Target, a heat shock 70 kDa protein from fabids (possibly a single domain of it): MVQEAERYKAEDEEVKKKVDAKNSLENLAYNMRNTVKDDKFAGKMNPSDKEKIEKAVDETIEWLDRNLLAEVEEFQDKLKELEGLCNPIISNMYQGSGADDIPNGAGYGKSSTGGAGPKIEEVD

Starting binder, a 115-residue nanobody (VHH): QVQLVESGGGLVQAGGSLRLSCAASGFTVIFATNAWYRQAPGKEREWVAAIYLVAFERKYADSVKGRFTISRDNAKNTVYLQMNSLKPEDTAVYYCYVEYYGDYWGQGTQVTVSA

Predicted starting complex, target first:
């Protein structure tokens, strides 16, 4: 009974980890796609960097479509790869400018992060 | 391994200011949604402020708008909460929160505002 309950809980946690890892990679990919297509961002990004991000995002989304049964580590490795490519580009864009005025929160159909704040009935 | 370490809490008189820091490891803060929550004695944990992944939009609870500012320093991989014009009702344990591969919480830092 106790060993069976512990095993059942461990299996539920493993499934959650896979779903969370997949969702994190998916969220980053779609948010990066929306960011590079935003006119305010496009003006701050040279065409070569934009192309690099767009290509990496497209490859990541295609990989996701082909690897529905990937392990947690594979999703995490892909996430680190995408972040590693995007990080220097995005960080350099914001070092010398205020990003506070960029209003883009309309990514992957939903911008909520569960615990990031109360549910807001109004757009603001 | 995701870890969040808050600091900067303490005792301050009403009208004063504090800056909380949340040093992050195991992920890059720009690629996560970061938030601050607080819990006063005998009350439920409540959301205070958030800064959203990549889009950099910032949101605040009505009770702190105009007084608190959330920010990030990518070079230090750290999230801040600047708290100005503090009131006794701001007294609480403040928690750093991150959404990245799931939900992560820091251990909390005590903020006490004396009348």
């Amino acid at each position: 009974m106790v060993q069976e309950a512990e095993r059942y809980k461990a299996e539920d946690e493993e499934v959650k980890k896979k779903v969370d890892a997949k969702n994190s990679l998916e969220n980053l990919a779609y948010n990066m796609r929306n960011t590079v297509k935003d006119d305010k961002f496009a003006g701050k990004m040279n065409p070569s960097d934009k192309e690099k991000i767009e290509k990496a995002v497209d490859e990541t989304i295609e990989w996701l479509d082909r690897n529905l049964l990937a392990e947690v580590e594979e999703f995490q490795d892909k996430l680190k790869e995408l972040e590693g490519l995007c990080n220097p580009i995005i960080s350099n864009m914001y070092q010398g400018s205020g990003a506070d005025d960029i209003p883009n929160g309309a990514g992957y159909g939903k911008s909520s992060t569960g615990g990031a704040g109360p549910k807001i009935e109004e757009v603001d | 391994q995701v870890q969040l370490v808050e600091s900067g809490g303490g005792l301050v008189q009403a009208g004063g200011s504090l800056r909380l820091s949340c040093a992050a490891s195991g992920f890059t803060v720009i690629f996560a949604t970061n938030a601050w929550y607080r819990q006063a004695p005998g009350k439920e944990r409540e959301w205070v402020a958030a800064i959203y992944l990549v889009a950099f939009e910032r949101k605040y609870a009505d009770s702190v708008k105009g007084r608190f500012t959330i920010s990030r320093d990518n070079a230090k991989n750290t999230v801040y909460l600047q708290m100005n014009s503090l009131k006794p009702e701001d007294t609480a344990v403040y928690y750093c929160y991150v959404e990245y591969y799931g939900d992560y919480w820091g251990q909390g830092t005590q903020v006490t505002v004396s009348a």

The site combines a helical surface, formed by target residues from K16 to T35 and Q76 to Y94, with loop regions at F41 and in the glycine-rich tail from A99 to K119. Numbering runs sequentially along each chain and follows no antibody scheme. All structures and outcomes here are computed, and none has been confirmed by experiment.

Each trial edits the template, meaning the best design so far. At first that is the starting nanobody, which the model cannot place on the target with confidence.

Trial 1 combines F56N in CDR2 with Y100F and Y101W in CDR3, and it underperforms in silico. The edits trade one aromatic ring for a small amide, remove a hydroxyl and enlarge another ring. Neither design has a reliable pose, so contacts cannot explain the difference.

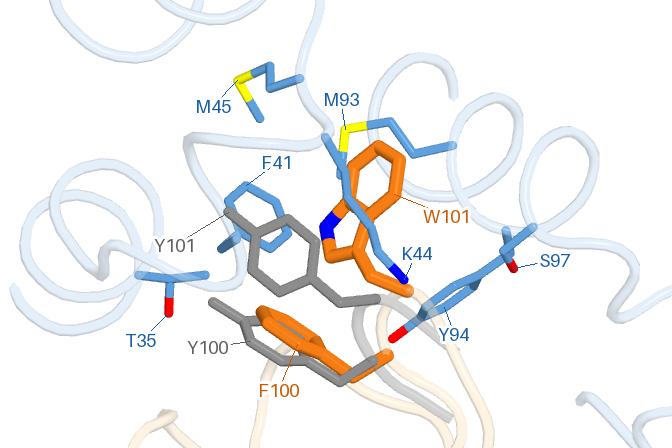
Y101W and Y100F near target T35, F41, M93 and Y94, with the old binder laid onto the new pose, old side chains in gray, new ones in orange and target residues in blue. Each close-up shows one of several predicted models, with close polar atoms joined by dashes; the discussion ignores those that don't recur across predictions.

Trial 2 makes I30V in CDR1 along with F56R and Y101H, and the result is less likely to bind, by the model. Position 30 gets shorter, 56 gains a positive charge and 101 takes a smaller polar ring. The placement is still uncertain, and the starting sequence remains the template.

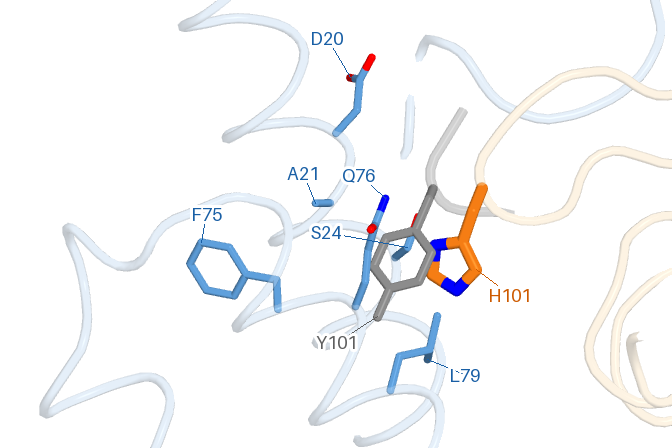
Y101H with target D20, A21, S24, Q76 and L79.

Trial 3 changes one residue in each CDR, with T33D, A55G and E99Y, and comes out ahead in the prediction. A defined pose now appears. The new Y99 lies against target D20, T113 and G114 and hydrogen bonds to D20, while D33 only grazes target T113 and G55 sits at the fringe of target Y94 and Y108.

A glutamate at 99 could have repelled target D20, whereas tyrosine offers a hydrogen bond donor and a broad packing surface. That is a plausible explanation, but the edits arrive together and none can take sole credit. All three are carried into the new template.

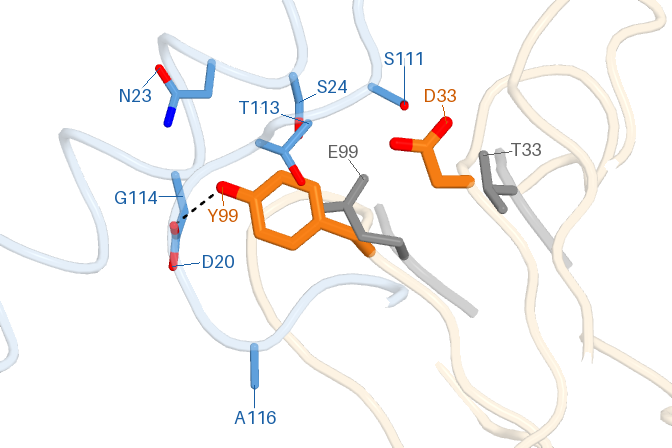
E99Y and T33D with target D20, N23, T113, G114 and A116.

In trial 4, V54P in CDR2 is predicted to weaken binding. The template's V54 nestles against target N31, M32 and T35, and its backbone hydrogen bonds to target Y94. With proline, the pose becomes uncertain. Proline restricts the backbone and has no amide hydrogen, so it may disturb the loop shape that supports these contacts.

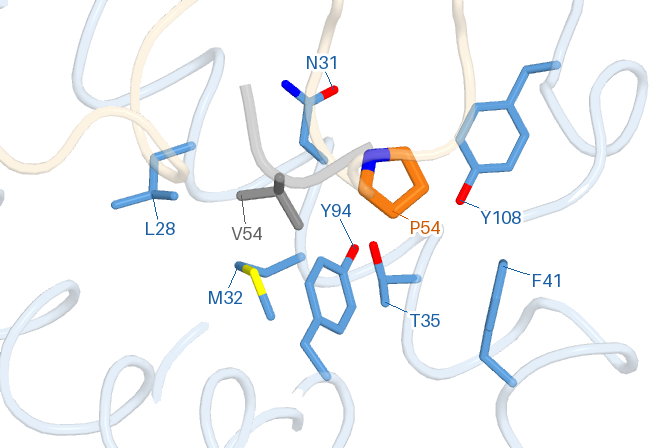
V54P with target N31, M32, T35 and Y94.

Trial 5 tests Y99D, which is expected to reduce affinity. The tyrosine's hydrogen bond to target D20 and its packing against D20, T113 and G114 give way to an unresolved placement. Aspartate is probably too short to cover that surface, and it brings a negative charge toward another carboxylate. Neither acidic residue tried at 99 has produced a reliable pose.

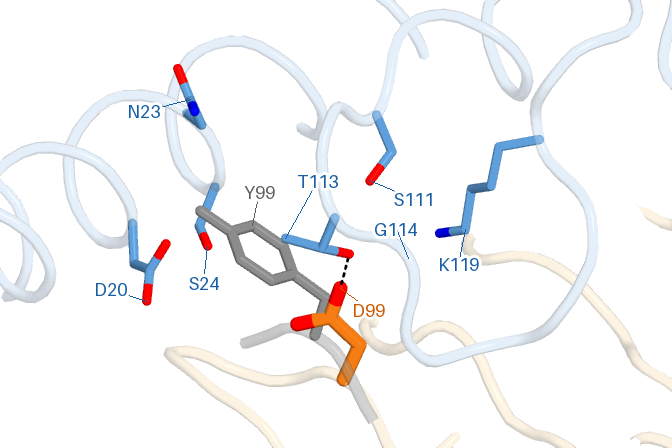
Y99D with target D20, N23, T113 and G114.

With F31H, Y52E and Y99F, trial 6 falls far behind in the prediction, and the model no longer settles on a pose. In the template, CDR1's F31 rests on target L28, E83, C86 and N87, while CDR2's Y52 just brushes target P118. Histidine makes the ring at 31 more polar, glutamate adds charge at 52, and phenylalanine at 99 lacks the hydroxyl that could bond to target D20. Any of these could contribute.

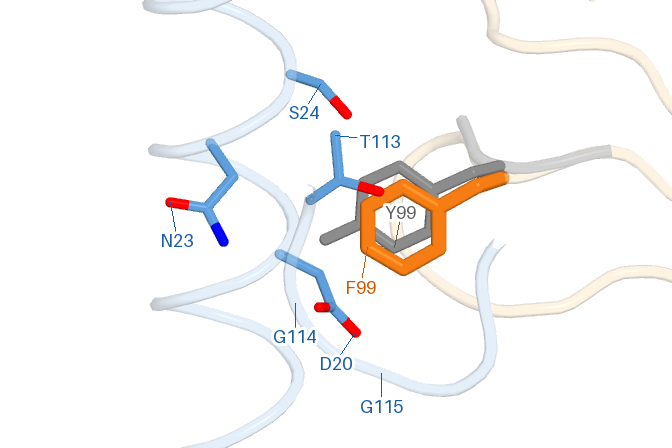
Y99F with target D20, N23, T113 and G114, the variant laid onto the earlier design's pose.

Trial 7 brings together F31V, V54W and R58N, and is much less likely to bind, by the model. Valine offers less surface than F31 to the patch around target L28 and C86, and tryptophan may crowd the space V54 occupies beside target M32 and T35. In CDR2, asparagine also removes the charge behind R58's salt bridge to target D100. No dependable pose remains to tell these effects apart.

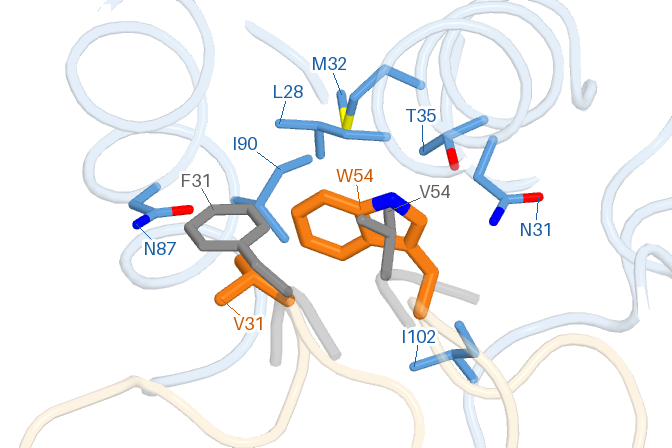
V54W and F31V with target L28, M32, T35, N87 and I90.

Trial 8 makes A35I at the end of CDR1, and the prediction is essentially unchanged. Neither side chain holds a consistent contact with the target here. The pose does shift, with binder Y97 losing its packing on target A116 and binder Y99 losing its packing on target T113. The extra bulk seems tolerated but brings no advantage, so the template keeps alanine.

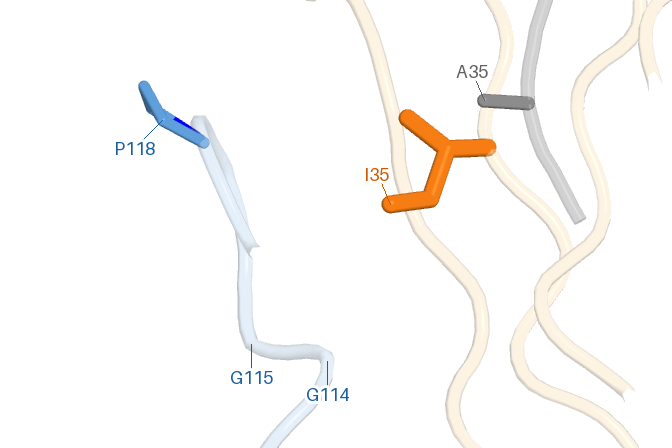
A35I with target G114, G115 and P118.

Trial 9 takes R58N alone, and it underperforms in silico. Arginine both packs against target D100 and forms a salt bridge with it, and the shorter, neutral asparagine leaves the binder without a well-defined position. This suggests that the charge pair helps hold this template against the tail. The drop is smaller than in trial 7, so the edits at 31 and 54 probably added to that loss.

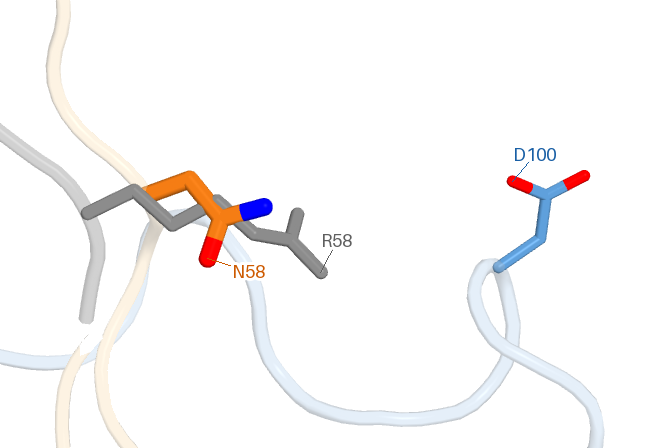
R58N with target D100.

F31S, Y100Q and Y101W make up trial 10, which is predicted to weaken binding sharply. Besides F31's patch, this affects the pair of CDR3 tyrosines on the helices. Binder Y100 packs against target L79 and E83 and hydrogen bonds to E83. Binder Y101 touches target A21, Q76 and L79, bonds to the backbone of Q76, and uses its own backbone to bond to target S24.

The variant has no trustworthy pose. Losing the rings at 31 and 100 could strip away packing, and the larger ring at 101 could fit poorly, but their separate roles are unknown.

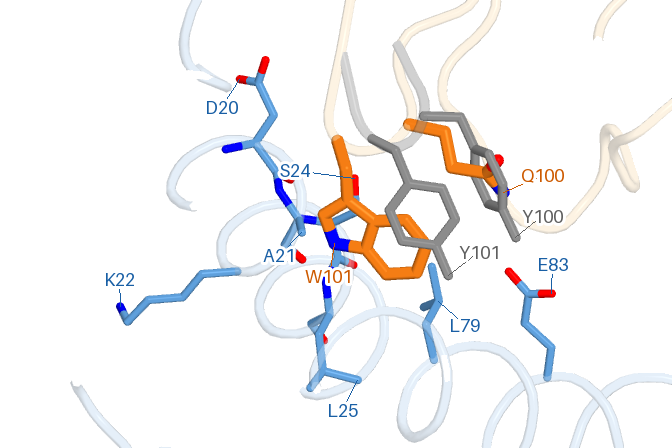
Y101W and Y100Q with target A21, S24, L79 and E83, the variant laid onto the earlier design's pose.

Trial 11 makes Y101E, which is expected to enhance affinity by a large margin. Glutamate keeps the backbone hydrogen bond to target S24 and still packs on target Q76 and L79. It gives up the contact with target A21 and the bond to the Q76 backbone. Meanwhile, binder Y99 gains both packing and a hydrogen bond with target N23.

One reading is that a slimmer, more flexible side chain lets CDR3 settle better against the helices. That would fit the earlier tryptophan and histidine variants, although those carried other edits. No salt bridge appears for E101, so the contacts do not support charge pairing as the cause. Y101E joins the template.

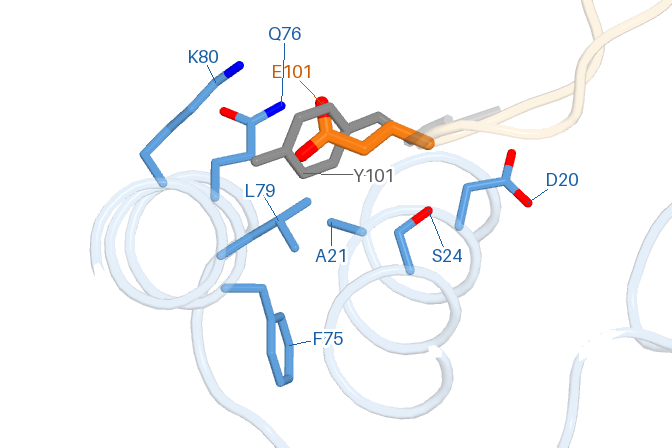
Y101E with target A21, S24, Q76, L79 and K80.

Trial 12, T28L in CDR1, underperforms badly in silico. The threonine makes only a glancing contact with target N87, yet with leucine the model loses confidence in the pose. So faint a contact does not explain the size of the drop, and an effect on the shape of CDR1 is only a guess.

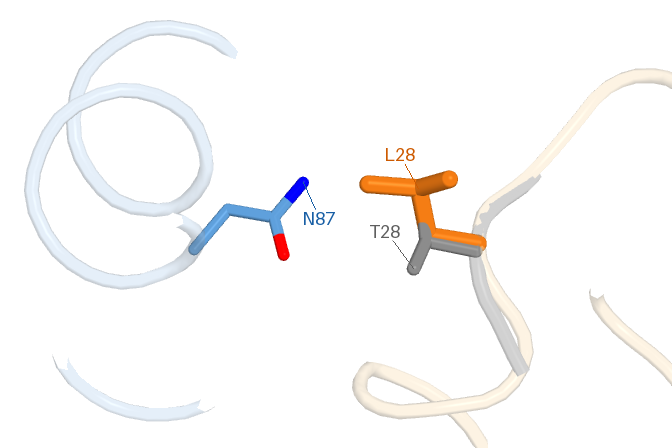
T28L with target N87, the variant laid onto the earlier design's pose.

Trial 13 combines T28S, V54P and G102P, and comes out far behind in the prediction. Binder T28 and CDR3's G102 are marginal contacts, near target N87 and D20 respectively. V54, however, packs on target M32 and T35 and keeps its backbone bond to Y94. The placement becomes unreliable, as it did with V54P alone, and the serine's effect cannot be separated from those of the prolines.

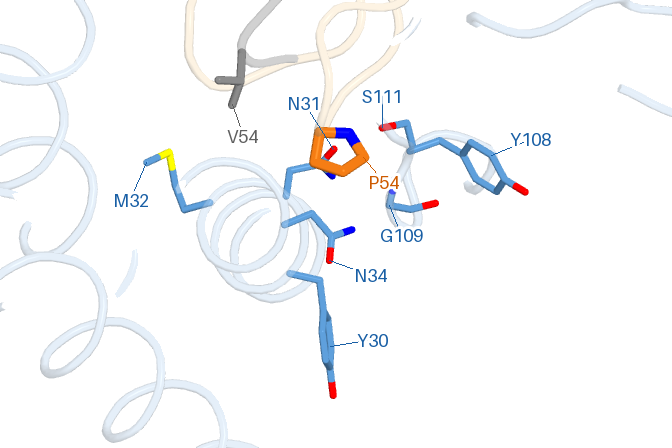
V54P with target N31, M32, N34 and Y108, the variant laid onto the earlier design's pose.

In trial 14, G102P on its own is predicted to weaken binding greatly. Glycine hardly reaches target D20, so little direct contact is at stake, but the proline variant has no settled pose. Glycine permits backbone angles that proline cannot adopt, and CDR3 may need that freedom to present residues 99 to 101.

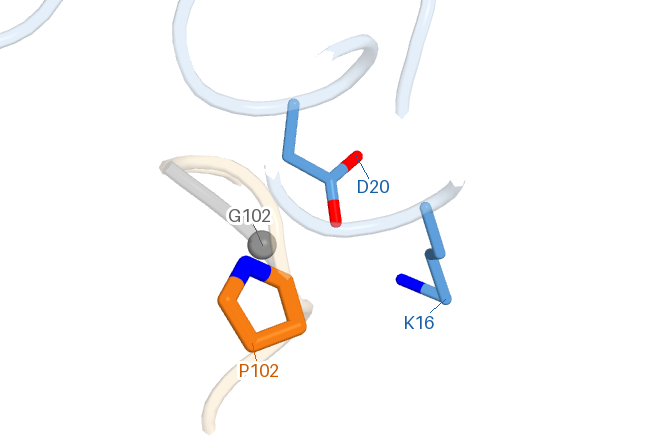
G102P with target K16 and D20, the variant laid onto the earlier design's pose.

Trial 15 makes F31M, F56Y and Y100W, giving a design far less likely to bind, by the model. In the template, F31 covers the patch around target L28 and C86, and F56 lies against target T35 and F41. Binder Y100 packs on target L79 and E83 and hydrogen bonds to K80 and E83.

The substitutions look conservative, yet no clear pose survives. Methionine lacks a flat ring, tyrosine adds a hydroxyl to a largely nonpolar contact, and tryptophan replaces a hydroxyl-bearing ring with a bulkier one. Which matters most is unresolved.

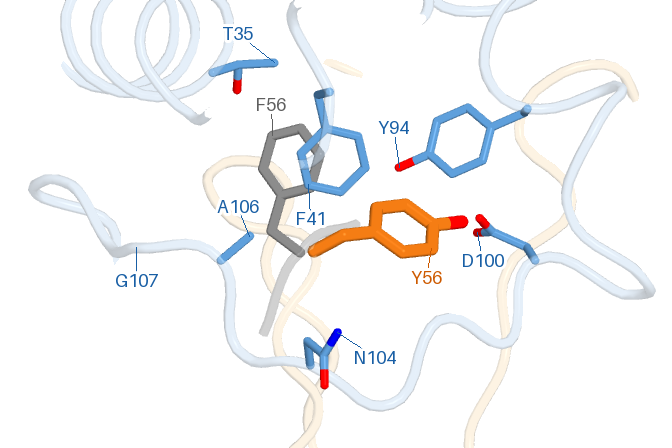
F56Y with target T35, F41, Y94 and D100, the variant laid onto the earlier design's pose.

Trial 16 introduces D33Y, F56L and Y97E, and is expected to reduce affinity severely. The template's D33 packs on target A116, while CDR3's Y97 packs on target G115 and A116 and hydrogen bonds to the G115 backbone. Added bulk at 33 and a charge in place of the ring at 97 could both dislodge the tail, and leucine may cover target T35 and F41 less well than F56. With the pose uncertain, these remain possibilities.

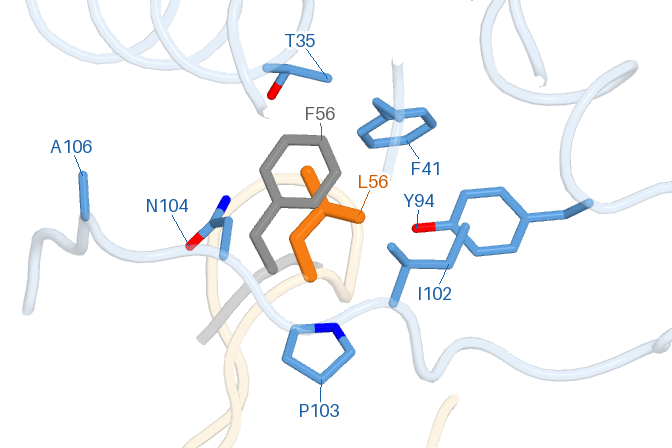
F56L with target T35, F41, Y94 and I102.

The best design overall is the template from trial 11, carrying T33D, A55G, E99Y and Y101E. It far outperforms the starting nanobody in silico, although its predicted interface is only moderately confident.

Final sequence: QVQLVESGGGLVQAGGSLRLSCAASGFTVIFADNAWYRQAPGKEREWVAAIYLVGFERKYADSVKGRFTISRDNAKNTVYLQMNSLKPEDTAVYYCYVYYEGDYWGQGTQVTVSA

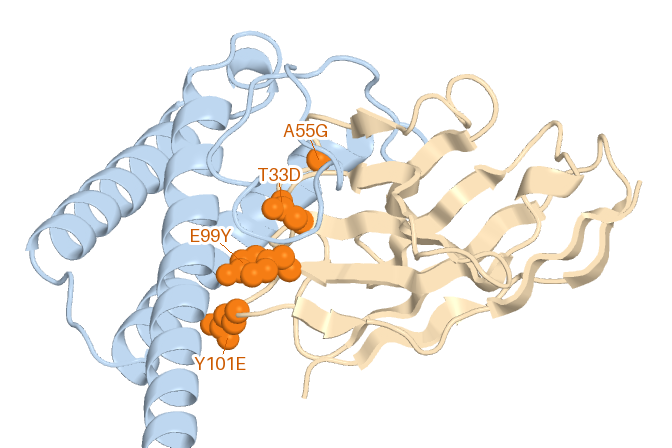
The whole final complex, with the target in pale blue, the binder in pale orange and the side chains that differ from the start as orange spheres.

For this target, the predictions favor a binder that spans the helices while also holding the tail. CDR3 does best with a tyrosine at 99 to hydrogen bond with target D20 and N23, a tyrosine at 100 facing target L79, K80 and E83, and glutamate in preference to tyrosine at 101, with its backbone bonded to target S24.

CDR1 and CDR2 supply mostly nonpolar side chains. Binder I30 meets target I90 and Y94, F31 covers L28 and C86, L53 lies on N27, L28 and N31, V54 fits against M32 and T35, and F56 reaches F41. The backbones of V54 and G55 bond to target Y94. Every variant that replaced F31 or F56 fell behind, though always alongside other edits.

The tail from target G115 to P118 offers backbone groups and small packing surfaces. These are met by binder D33 and A35 and by the aromatics Y52, Y97 and framework Y37 and W47. Arginine is preferred over asparagine at 58 in the earlier template, although its salt bridge to target D100 is not among the final contacts.

The clearest things to avoid, according to the predictions, are proline at 54 or 102, an acidic residue at 99 and leucine at 28. Positions 28 and 102 hardly touch the target, so a weak contact is no assurance that a residue can be changed freely.